Mutating a minibinder against a NifB/NifX family protein

The target was a NifB/NifX family molybdenum-iron cluster-binding protein from Paenibacillaceae, or possibly one domain of it.

Target sequence: MKIAFASINGKYLDCHFGQCSSFSIFSFSANGYKWLESRSMPEYSEETHGHERIQSRVDAIRDCKLLFVSTIGNEAVQRLMNAGIMTIKVNAGTEIIAQLEKMRLMLMEHPPLWLLRAMLRSDDDEKGEEA

Starting minibinder: ESFLEQFGFDDSDFSEENKEKREEIMEKFEEVLEDPEEVYEKEEELYEVKEEIVEEGGEDDGPLFSLFQEVFSFLMQLQAEMLQ

Predicted complex (target, then binder):
């Protein structure tokens, strides 16, 4: 599963979704997490408005199942949720690795359904279980 | 006290049609506040409300999704704290 983080420096959740210059992308599974890439967003001119910026950012992370962000507006959250990207708000300054480690522990100890759904739900993914 | 106002919303943020979903979201939140052990069950119910909002495809659902996000983030934090 891919997870996006709205971060300027790839270490902290510290920028608004619509203003973030890049997204830090991680893989997450039962085996842990791994940094994949940083996806840079182009600087738009002042004439490029938030509506177009929002849609291009949604498209840039459309392959992710989760987005962690500290600040996001109503239009952006609606577009993301409608695109099947679960958007989770966390406090500004949250360390990305700390958030990923928290999720790893949740998965091991008492996995919540939102996490299991994000990991298991894809169009062609999960084999039935017999136990 | 109104928890809706604490999340930064008022009644004018929601259409009449969205008020029913708003109330469902707030009901799940309040039930967890009263009994935190229900957080996993209520999270599942809250997720289903979100899926209904997405499936219906209503106009101007931004405030509903923002409210869902605030409540859901609270439940996620509670789930994490229960591991400590």
């Amino acid at each position: 599963m891919k997870i996006a983080f709205a971060s300027i420096n790839g270490k902290y959740l510290d920028c608004h979704f619509g203003q973030c210059s890049s997204f830090s992308i991680f893989s997450f599974s039962a085996n842990g997490y791994k940094w994949l890439e940083s996806r840079s967003m182009p600087e738009y001119s002042e004439e490029t408005h938030g509506h177009e910026r929002i849609q291009s950012r949604v498209d840039a992370i459309r392959d992710c199942k989760l987005l962690f962000v500290s600040t996001i507006g109503n239009e952006a959250v609606q577009r993301l949720m409608n695109a099947g990207i679960m958007t989770i708000k966390v406090n500004a300054g949250t360390e990305i690795i700390a958030q990923l480690e928290k999720m790893r522990l949740m998965l091991m100890e008492h996995p919540p359904l939102w996490l299991l759904r994000a990991m298991l739900r894809s169009d062609d993914d999960e084999k039935g279980e017999e136990a | 006290e109104s928890f809706l106002e604490q999340f930064g919303f008022d009644d004018s943020d929601f259409s009449e049609e969205n008020k029913e979903k708003r109330e469902e979201i707030m009901e799940k939140f309040e039930e967890v506040l009263e009994d935190p052990e229900e957080v996993y069950e209520k999270e599942e119910e809250l997720y289903e409300v979100k899926e209904e909002i997405v499936e219906e495809g209503g106009e101007d659902d931004g405030p509903l999704f923002s409210l869902f996000q605030e409540v859901f983030s609270f439940l996620m934090q509670l789930q994490a704290e229960m591991l400590q």

All structures and binding effects here were computed from a model's assessment of the interface, and none was measured.

The first step, F72Y+S73E+M76W, gave a large predicted loss against the starting design, which remained the template (the best design so far). All three positions lay on the binder's fourth helix. F72 had rested against target M86, I88 and W114, M76 had touched I88 and W114, and S73 had hydrogen-bonded to the backbone of target K89. The variant could not be placed reliably on the target. Larger side chains may have crowded this hydrophobic patch, though no single mutation could be blamed.

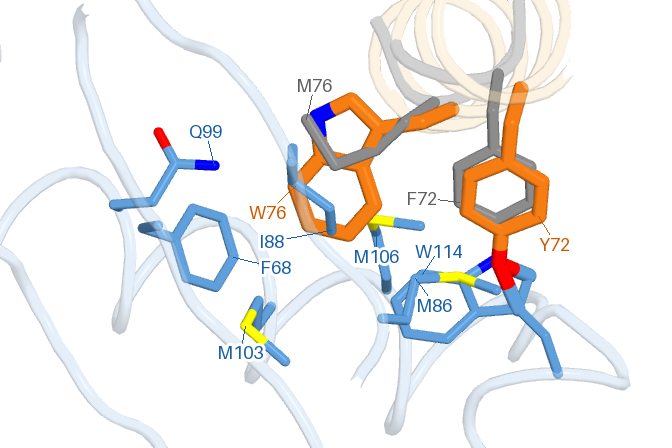
Binder mutations M76W and F72Y near target M86, I88 and W114, with old side chains in gray, new ones in orange and target residues in blue. Only one of the repeated predictions is pictured each time, with dashes for its possible hydrogen bonds; some don't hold up in repeat predictions, and the text doesn't count them.

F68V, also on helix 4, made no appreciable difference to predicted binding and was not kept. The binder's phenylalanine had lain against target M81 and M86, whereas the shorter valine reached only M81. Nearby, binder Y47 lost touch with M86 and F72 with I88, while Q69 picked up target V77. An aromatic ring thus seemed dispensable at position 68, at least with a hydrophobic replacement.

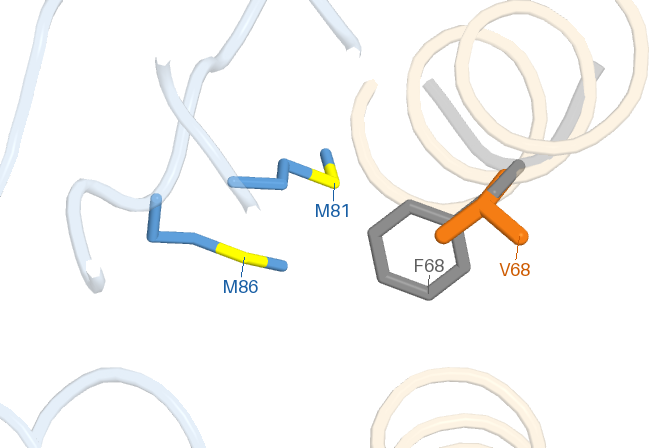
Binder mutation F68V beside target M81 and M86.

With F65H+S66Y+Q79K came a large predicted loss, and the set was discarded. Early in helix 4, F65 had covered target V77, Q78 and M81, and S66 had hydrogen-bonded to target N74. Near the other end, Q79 had touched target P112 and hydrogen-bonded to W114. The model found no dependable binding mode for the variant. A more polar ring, a much bulkier residue and a new positive charge were all possible causes.

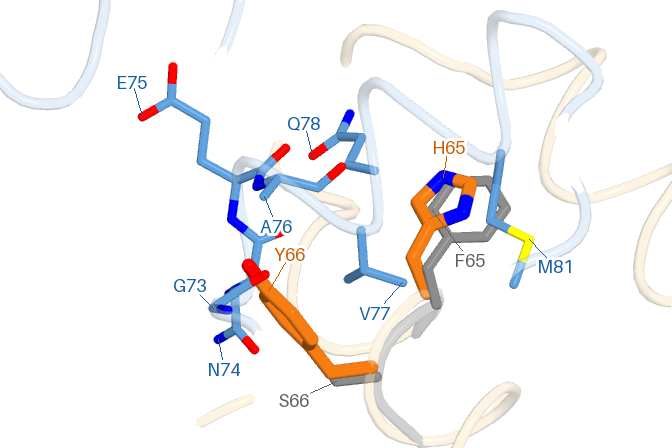
F65H and S66Y near target N74, V77, Q78 and M81, with the variant overlaid on the template's pose.

D61A+F68H+S73D was likewise dropped after a large predicted loss, with the binder's position left uncertain. On helix 4, D61 had only grazed target Q78, F68 had sat against target M81 and M86, and S73 had bonded to the K89 backbone. Histidine is a more polar neighbor for methionines, and aspartate, unlike serine, normally cannot donate a hydrogen bond. Both acidic replacements of S73 accompanied large losses, but neither was tried alone.

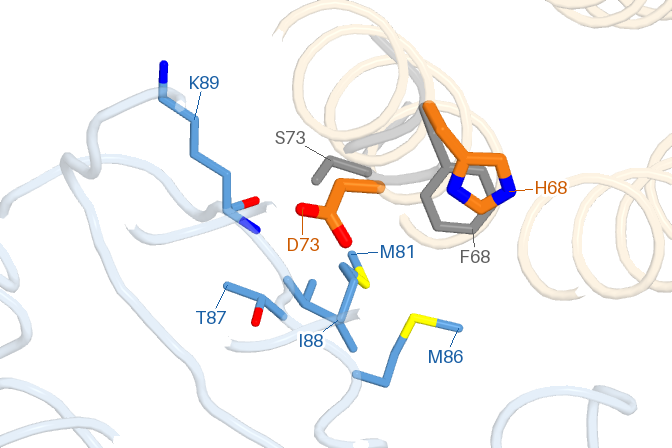
S73D and F68H near target M81, M86 and K89, with the variant superimposed on the template's pose.

On its own, F72L produced a large predicted loss and was set aside. Where the phenylalanine had spanned target M86, I88 and W114, leucine touched only W114. Farther along the interface, binder G62 lost its backbone hydrogen bond to Q78 and F65 left V77. New contacts from helix 3, including a salt bridge between binder E51 and target R117, did not compensate. Since leucine is also hydrophobic, the size and flat shape of the ring probably mattered here.

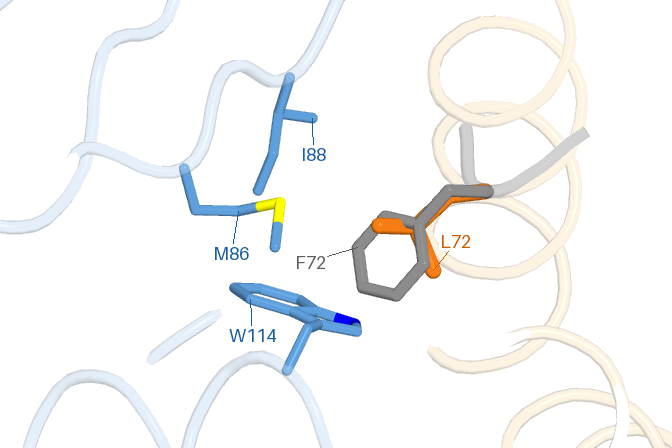
F72L beside target M86, I88 and W114.

The next step, F65L, yielded a predicted gain and became the template. Leucine kept the phenylalanine's contacts with target Q78 and M81 but gave up V77. Binder V54 on helix 3 now reached M81, while F72 lost contact with I88. The smaller side chain may have let the two binder helices settle more closely around M81, although the contacts alone did not make the benefit obvious.

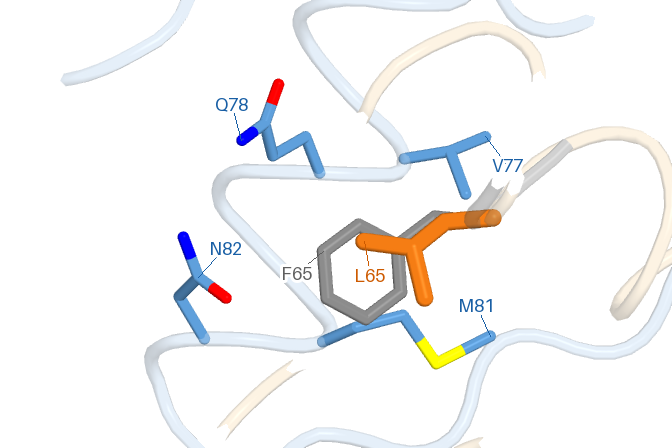
F65L beside target V77, Q78, M81 and N82.

V54A+Q77R+L83M resulted in a large predicted loss and was not carried forward. Alanine at 54 gave up the newly made contact with target M81. Q77 on helix 4 had hydrogen-bonded to target K102, whereas arginine only brushed target K89 and N91. Near the binder's C terminus, M83 retained leucine's contacts with target L105 and M106 but not E109. Binder Y40 also lost its hydrogen bond to the H110 backbone. Reduced cover over M81 and a positive charge near target lysines were plausible costs that could not be separated.

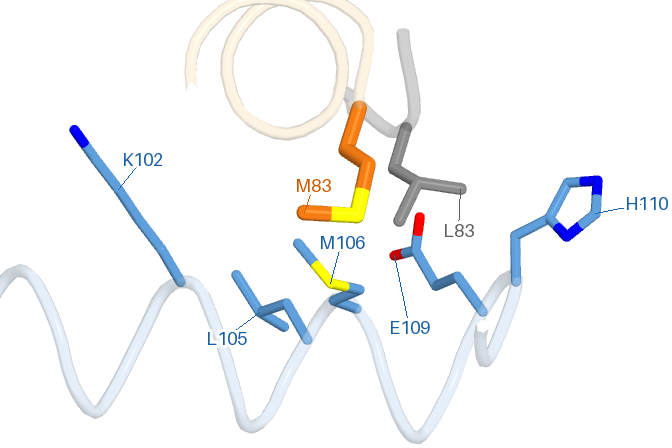
L83M near target L105, M106 and E109.

Predicted binding was essentially unchanged by E59P, so the template stayed. This residue lay in the loop before helix 4, and both glutamate and proline made only glancing contact with target Q78. The loop apparently accepted a loss of charge and a stiffer backbone without benefiting from them.

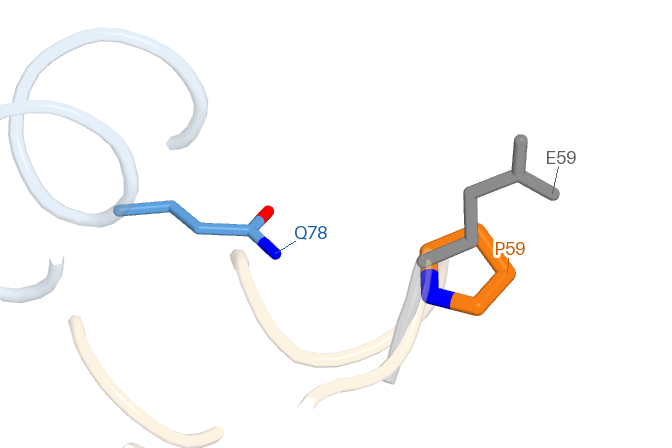
The loop mutation E59P near target Q78.

M76D alone led to a large predicted loss and was rejected. In the template, this methionine reached from helix 4 into a hydrophobic pocket formed by the target's F68, I88, M106 and W114. With aspartate, no reliable complex was obtained. Burying a short, charged side chain there would strip it of water and leave much of the pocket unfilled, which was the likely explanation.

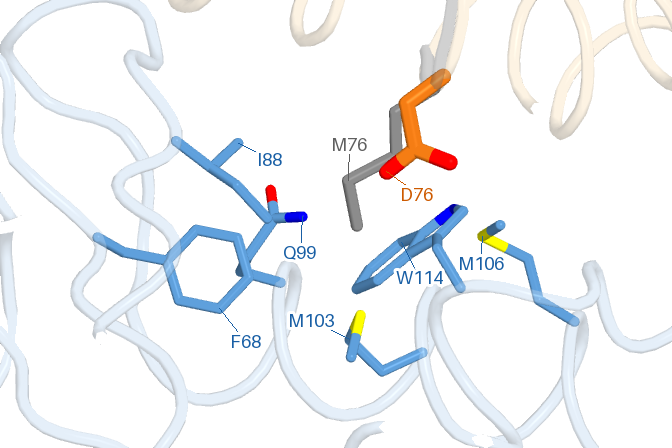
M76D among target F68, I88, M106 and W114, with the variant laid over the template's pose.

D11E+L65F+L83E came out about level with the template in predicted binding and was not adopted. Loop position 11 had no consistent target contact before or after. Restoring F65 brought back its contact with target V77, while E83 touched only target E109, giving up leucine's hold on L105 and M106. Binder E43, E44 and K50 gained contacts as Y40 and Y47 lost some. The combination undid an earlier gain and removed hydrophobic packing without an evident penalty, which the contacts did not clearly explain. Neither leucine appeared indispensable.

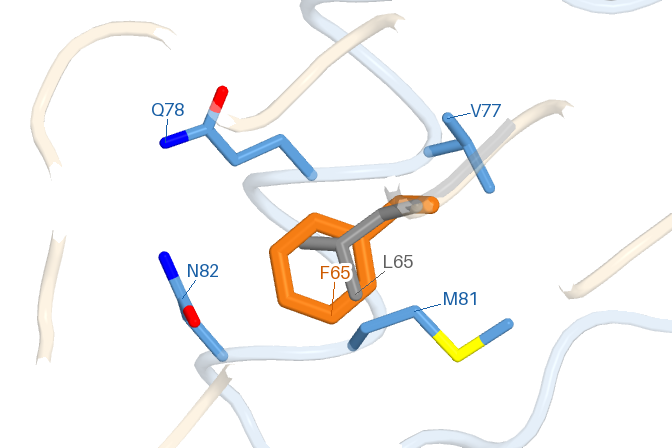
L65F beside target V77, Q78, M81 and N82.

Q77L also left the prediction about where it was, and glutamine was retained. Its hydrogen bond to target K102 disappeared, and leucine found no lasting partner. Binder Y40 again lost its bond to the H110 backbone, along with its contact with P112. These interactions seemed to contribute little, suggesting that the missing K102 bond alone did not account for the earlier loss with V54A+Q77R+L83M.

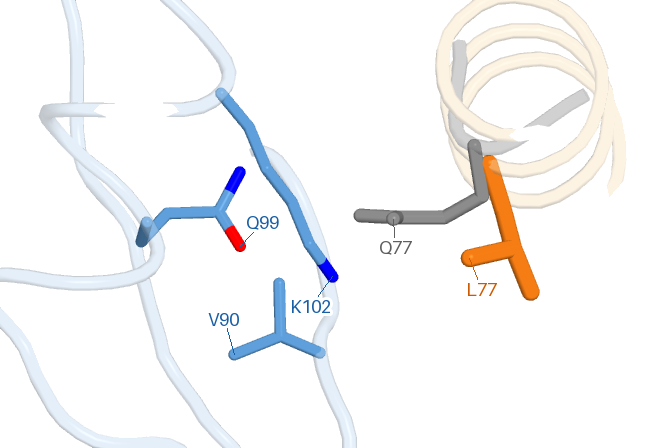
Q77L near target V90, Q99 and K102.

P63H, near the start of helix 4, brought neither a predicted gain nor a loss and was not kept. Proline had only skimmed target N74, while histidine formed a hydrogen bond to it. Elsewhere, binder Y47 lost contact with target R117. A hydrogen bond at the edge of an interface competes with water, which may be why this one added nothing overall.

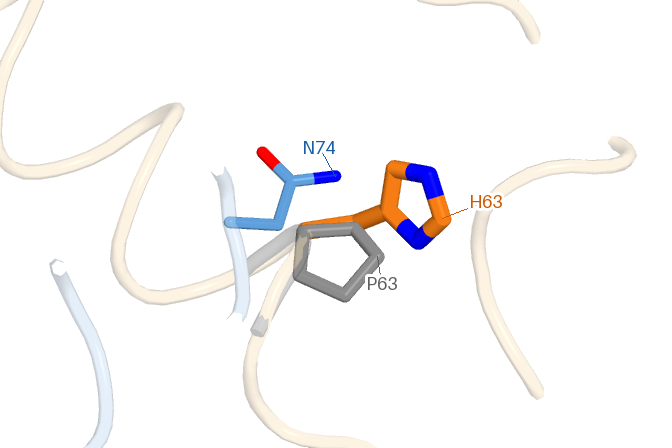
P63H beside target N74.

G62A+Q69A+E70S gave a predicted gain, and all three helix 4 mutations entered the template. G62 had made a backbone hydrogen bond to target Q78, whereas alanine nestled against N74 and Q78. Q69 had touched target V77, T87 and K89 and hydrogen-bonded to T87, but A69 made only light contact there. S70 replaced the glutamate's salt bridge to K89 with a hydrogen bond. Meanwhile, binder S66 gained packing against N74 and hydrogen bonds to K89 from both its side chain and backbone. Shorter residues may have made room for K89 against the helix, and alanine favors a helix more than glycine does, but the gain could be assigned only to the set.

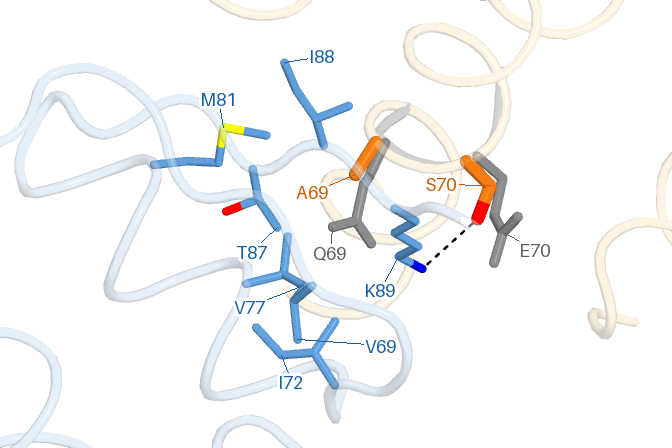
Q69A and E70S near target V77, M81, T87 and K89.

A large predicted loss followed Y40W+S70Q+L83N, leaving the template as it was. On helix 3, tryptophan touched target H110 just as tyrosine had. Q70 lay against target K89 without the serine's hydrogen bond, and binder S66 lost its bonds to that lysine too. N83 kept target E109 but lost L105 and M106. Because E83 had shed the same contacts in a neutral step, the disruption around K89 was the more suggestive change, though it was not isolated.

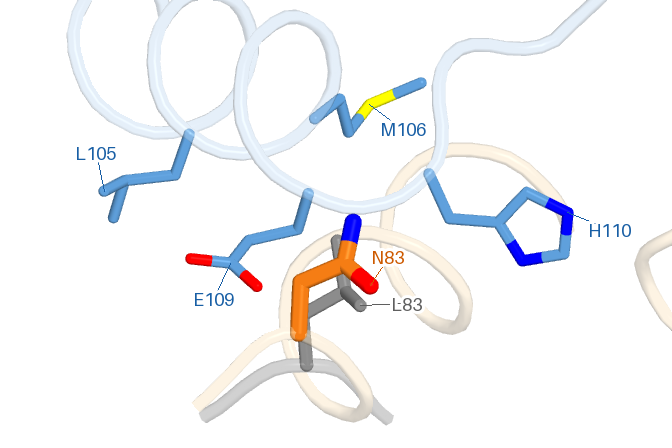
L83N near target L105, M106, E109 and H110.

The single mutation Q79H delivered a predicted gain and was carried forward. In this template, the glutamine late in helix 4 had packed only against target M106. Histidine kept that contact, reached target P112 and hydrogen-bonded to the backbone of H110. On helix 3, binder E43 gained contact with P112 and E44 bonded to the backbone of target L113 and W114, while S73 on helix 4 lost touch with I88. A flat ring that could both pack and hydrogen-bond appeared to suit the target loop carrying H110 and P112.

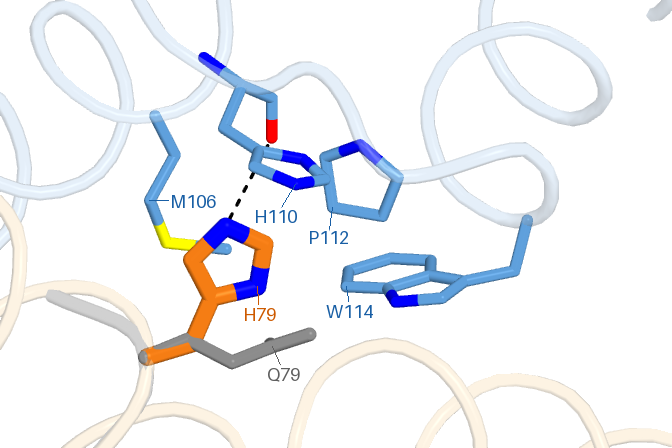
Q79H beside target M106, H110, P112 and W114.

For Y40F+Y47R+E81R the result was a large predicted loss, so none was kept. On helix 3, Y40 had touched target H110 and Y47 had lain against M86 and W114. E81 on helix 4 had been only marginally in contact with target K102. The variant had no trustworthy placement. Y47R removed a ring from the hydrophobic patch, and both arginines added positive charge near a surface bearing K102 and R117, either of which could have contributed.

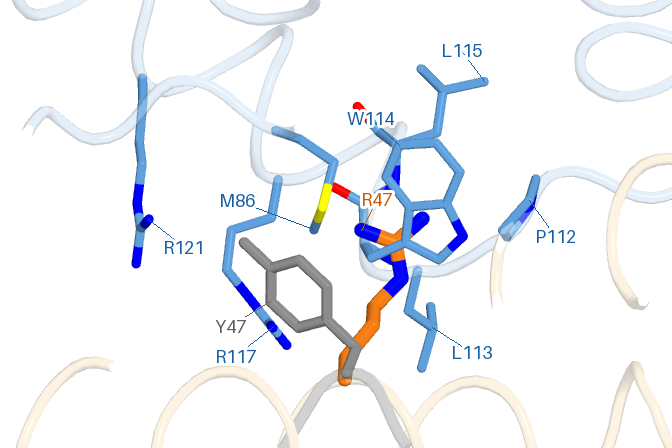
Y47R near target M86, W114 and R117, with the variant overlaid on the template's pose.

A62S+A69Q+H79I was discarded after a large predicted loss, again without a well-defined complex. A62 had packed against target N74 and Q78, A69 had lightly touched the surface around T87, and H79 had met M106, P112 and the H110 backbone. An isoleucine side chain could not supply the histidine's hydrogen bond. Serine made position 62 more polar, and glutamine restored bulk at 69, although earlier templates had accommodated it. The individual costs remained unknown.

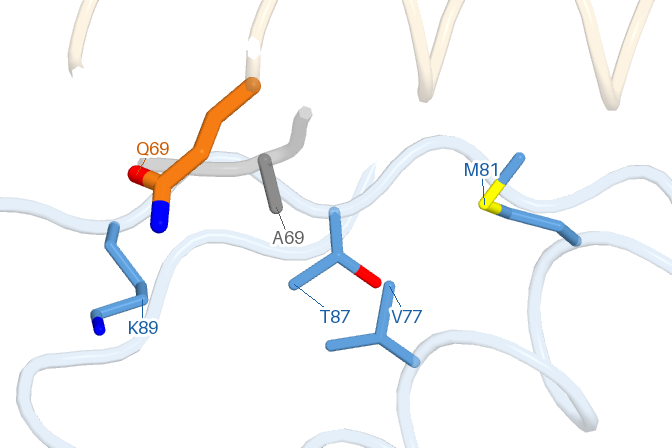
A69Q near target V77, M81, T87 and K89.

F72E caused a large predicted loss, and phenylalanine stayed. The ring had rested against target M86, I88 and W114, and with glutamate the model could not settle on a bound arrangement. A charge was presumably a poor match for this nonpolar surface. Together with F72L, the result suggested that the site needed a broad hydrophobic side chain.

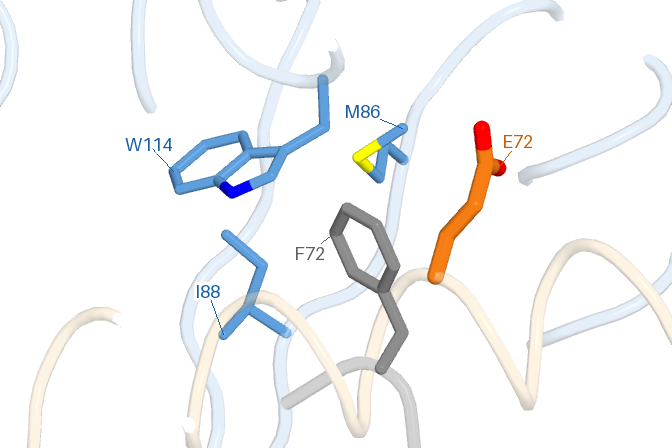
F72E beside target M86, I88 and W114.

The best design overall carried G62A+F65L+Q69A+E70S+Q79H. It showed a large predicted gain over the start, and its interface was modelled with confidence.

Final minibinder: ESFLEQFGFDDSDFSEENKEKREEIMEKFEEVLEDPEEVYEKEEELYEVKEEIVEEGGEDDAPLLSLFASVFSFLMQLHAEMLQ

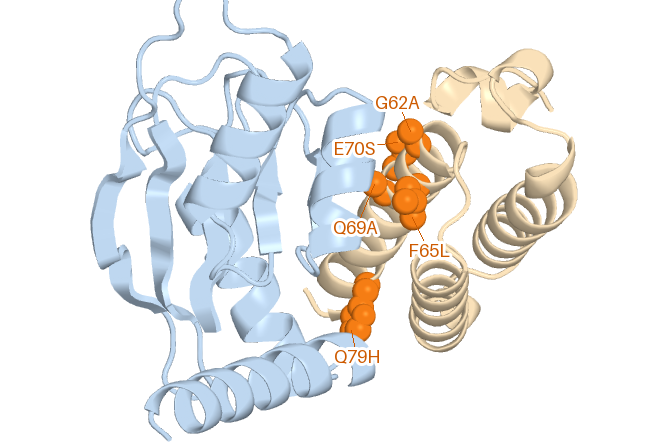
The whole final complex, with the target in pale blue, the binder in pale orange and side chains that differ from the start as orange spheres.

The predictions favored a binder whose fourth helix laid a hydrophobic center against the target, supported by helix 3. Binder F72 and M76 were the clearest anchors, with an aromatic ring over target M86, I88 and W114 and a long nonpolar side chain in the pocket lined by the target's F68, I88, M103, M106 and W114. Around target M81, leucine was preferred at binder position 65 when changed alone, and either phenylalanine or valine served at 68. Small residues at 62, 69 and 70 were favored as a group, with S66, S70 and S73 hydrogen-bonding to target K89. Histidine at 79 suited the H110 and P112 loop, while Y47, E43 and E44 on helix 3 flanked target W114.

The clearest things to avoid, by these predictions, were an acidic residue at 72 or 76 and shrinking F72 to leucine. Acids at 73, a longer residue at 70 in place of serine, and added positive charges were suspect, but on the evidence of combined mutations only. Binder positions 59, 63 and 77 each tolerated a substitution with no predicted benefit.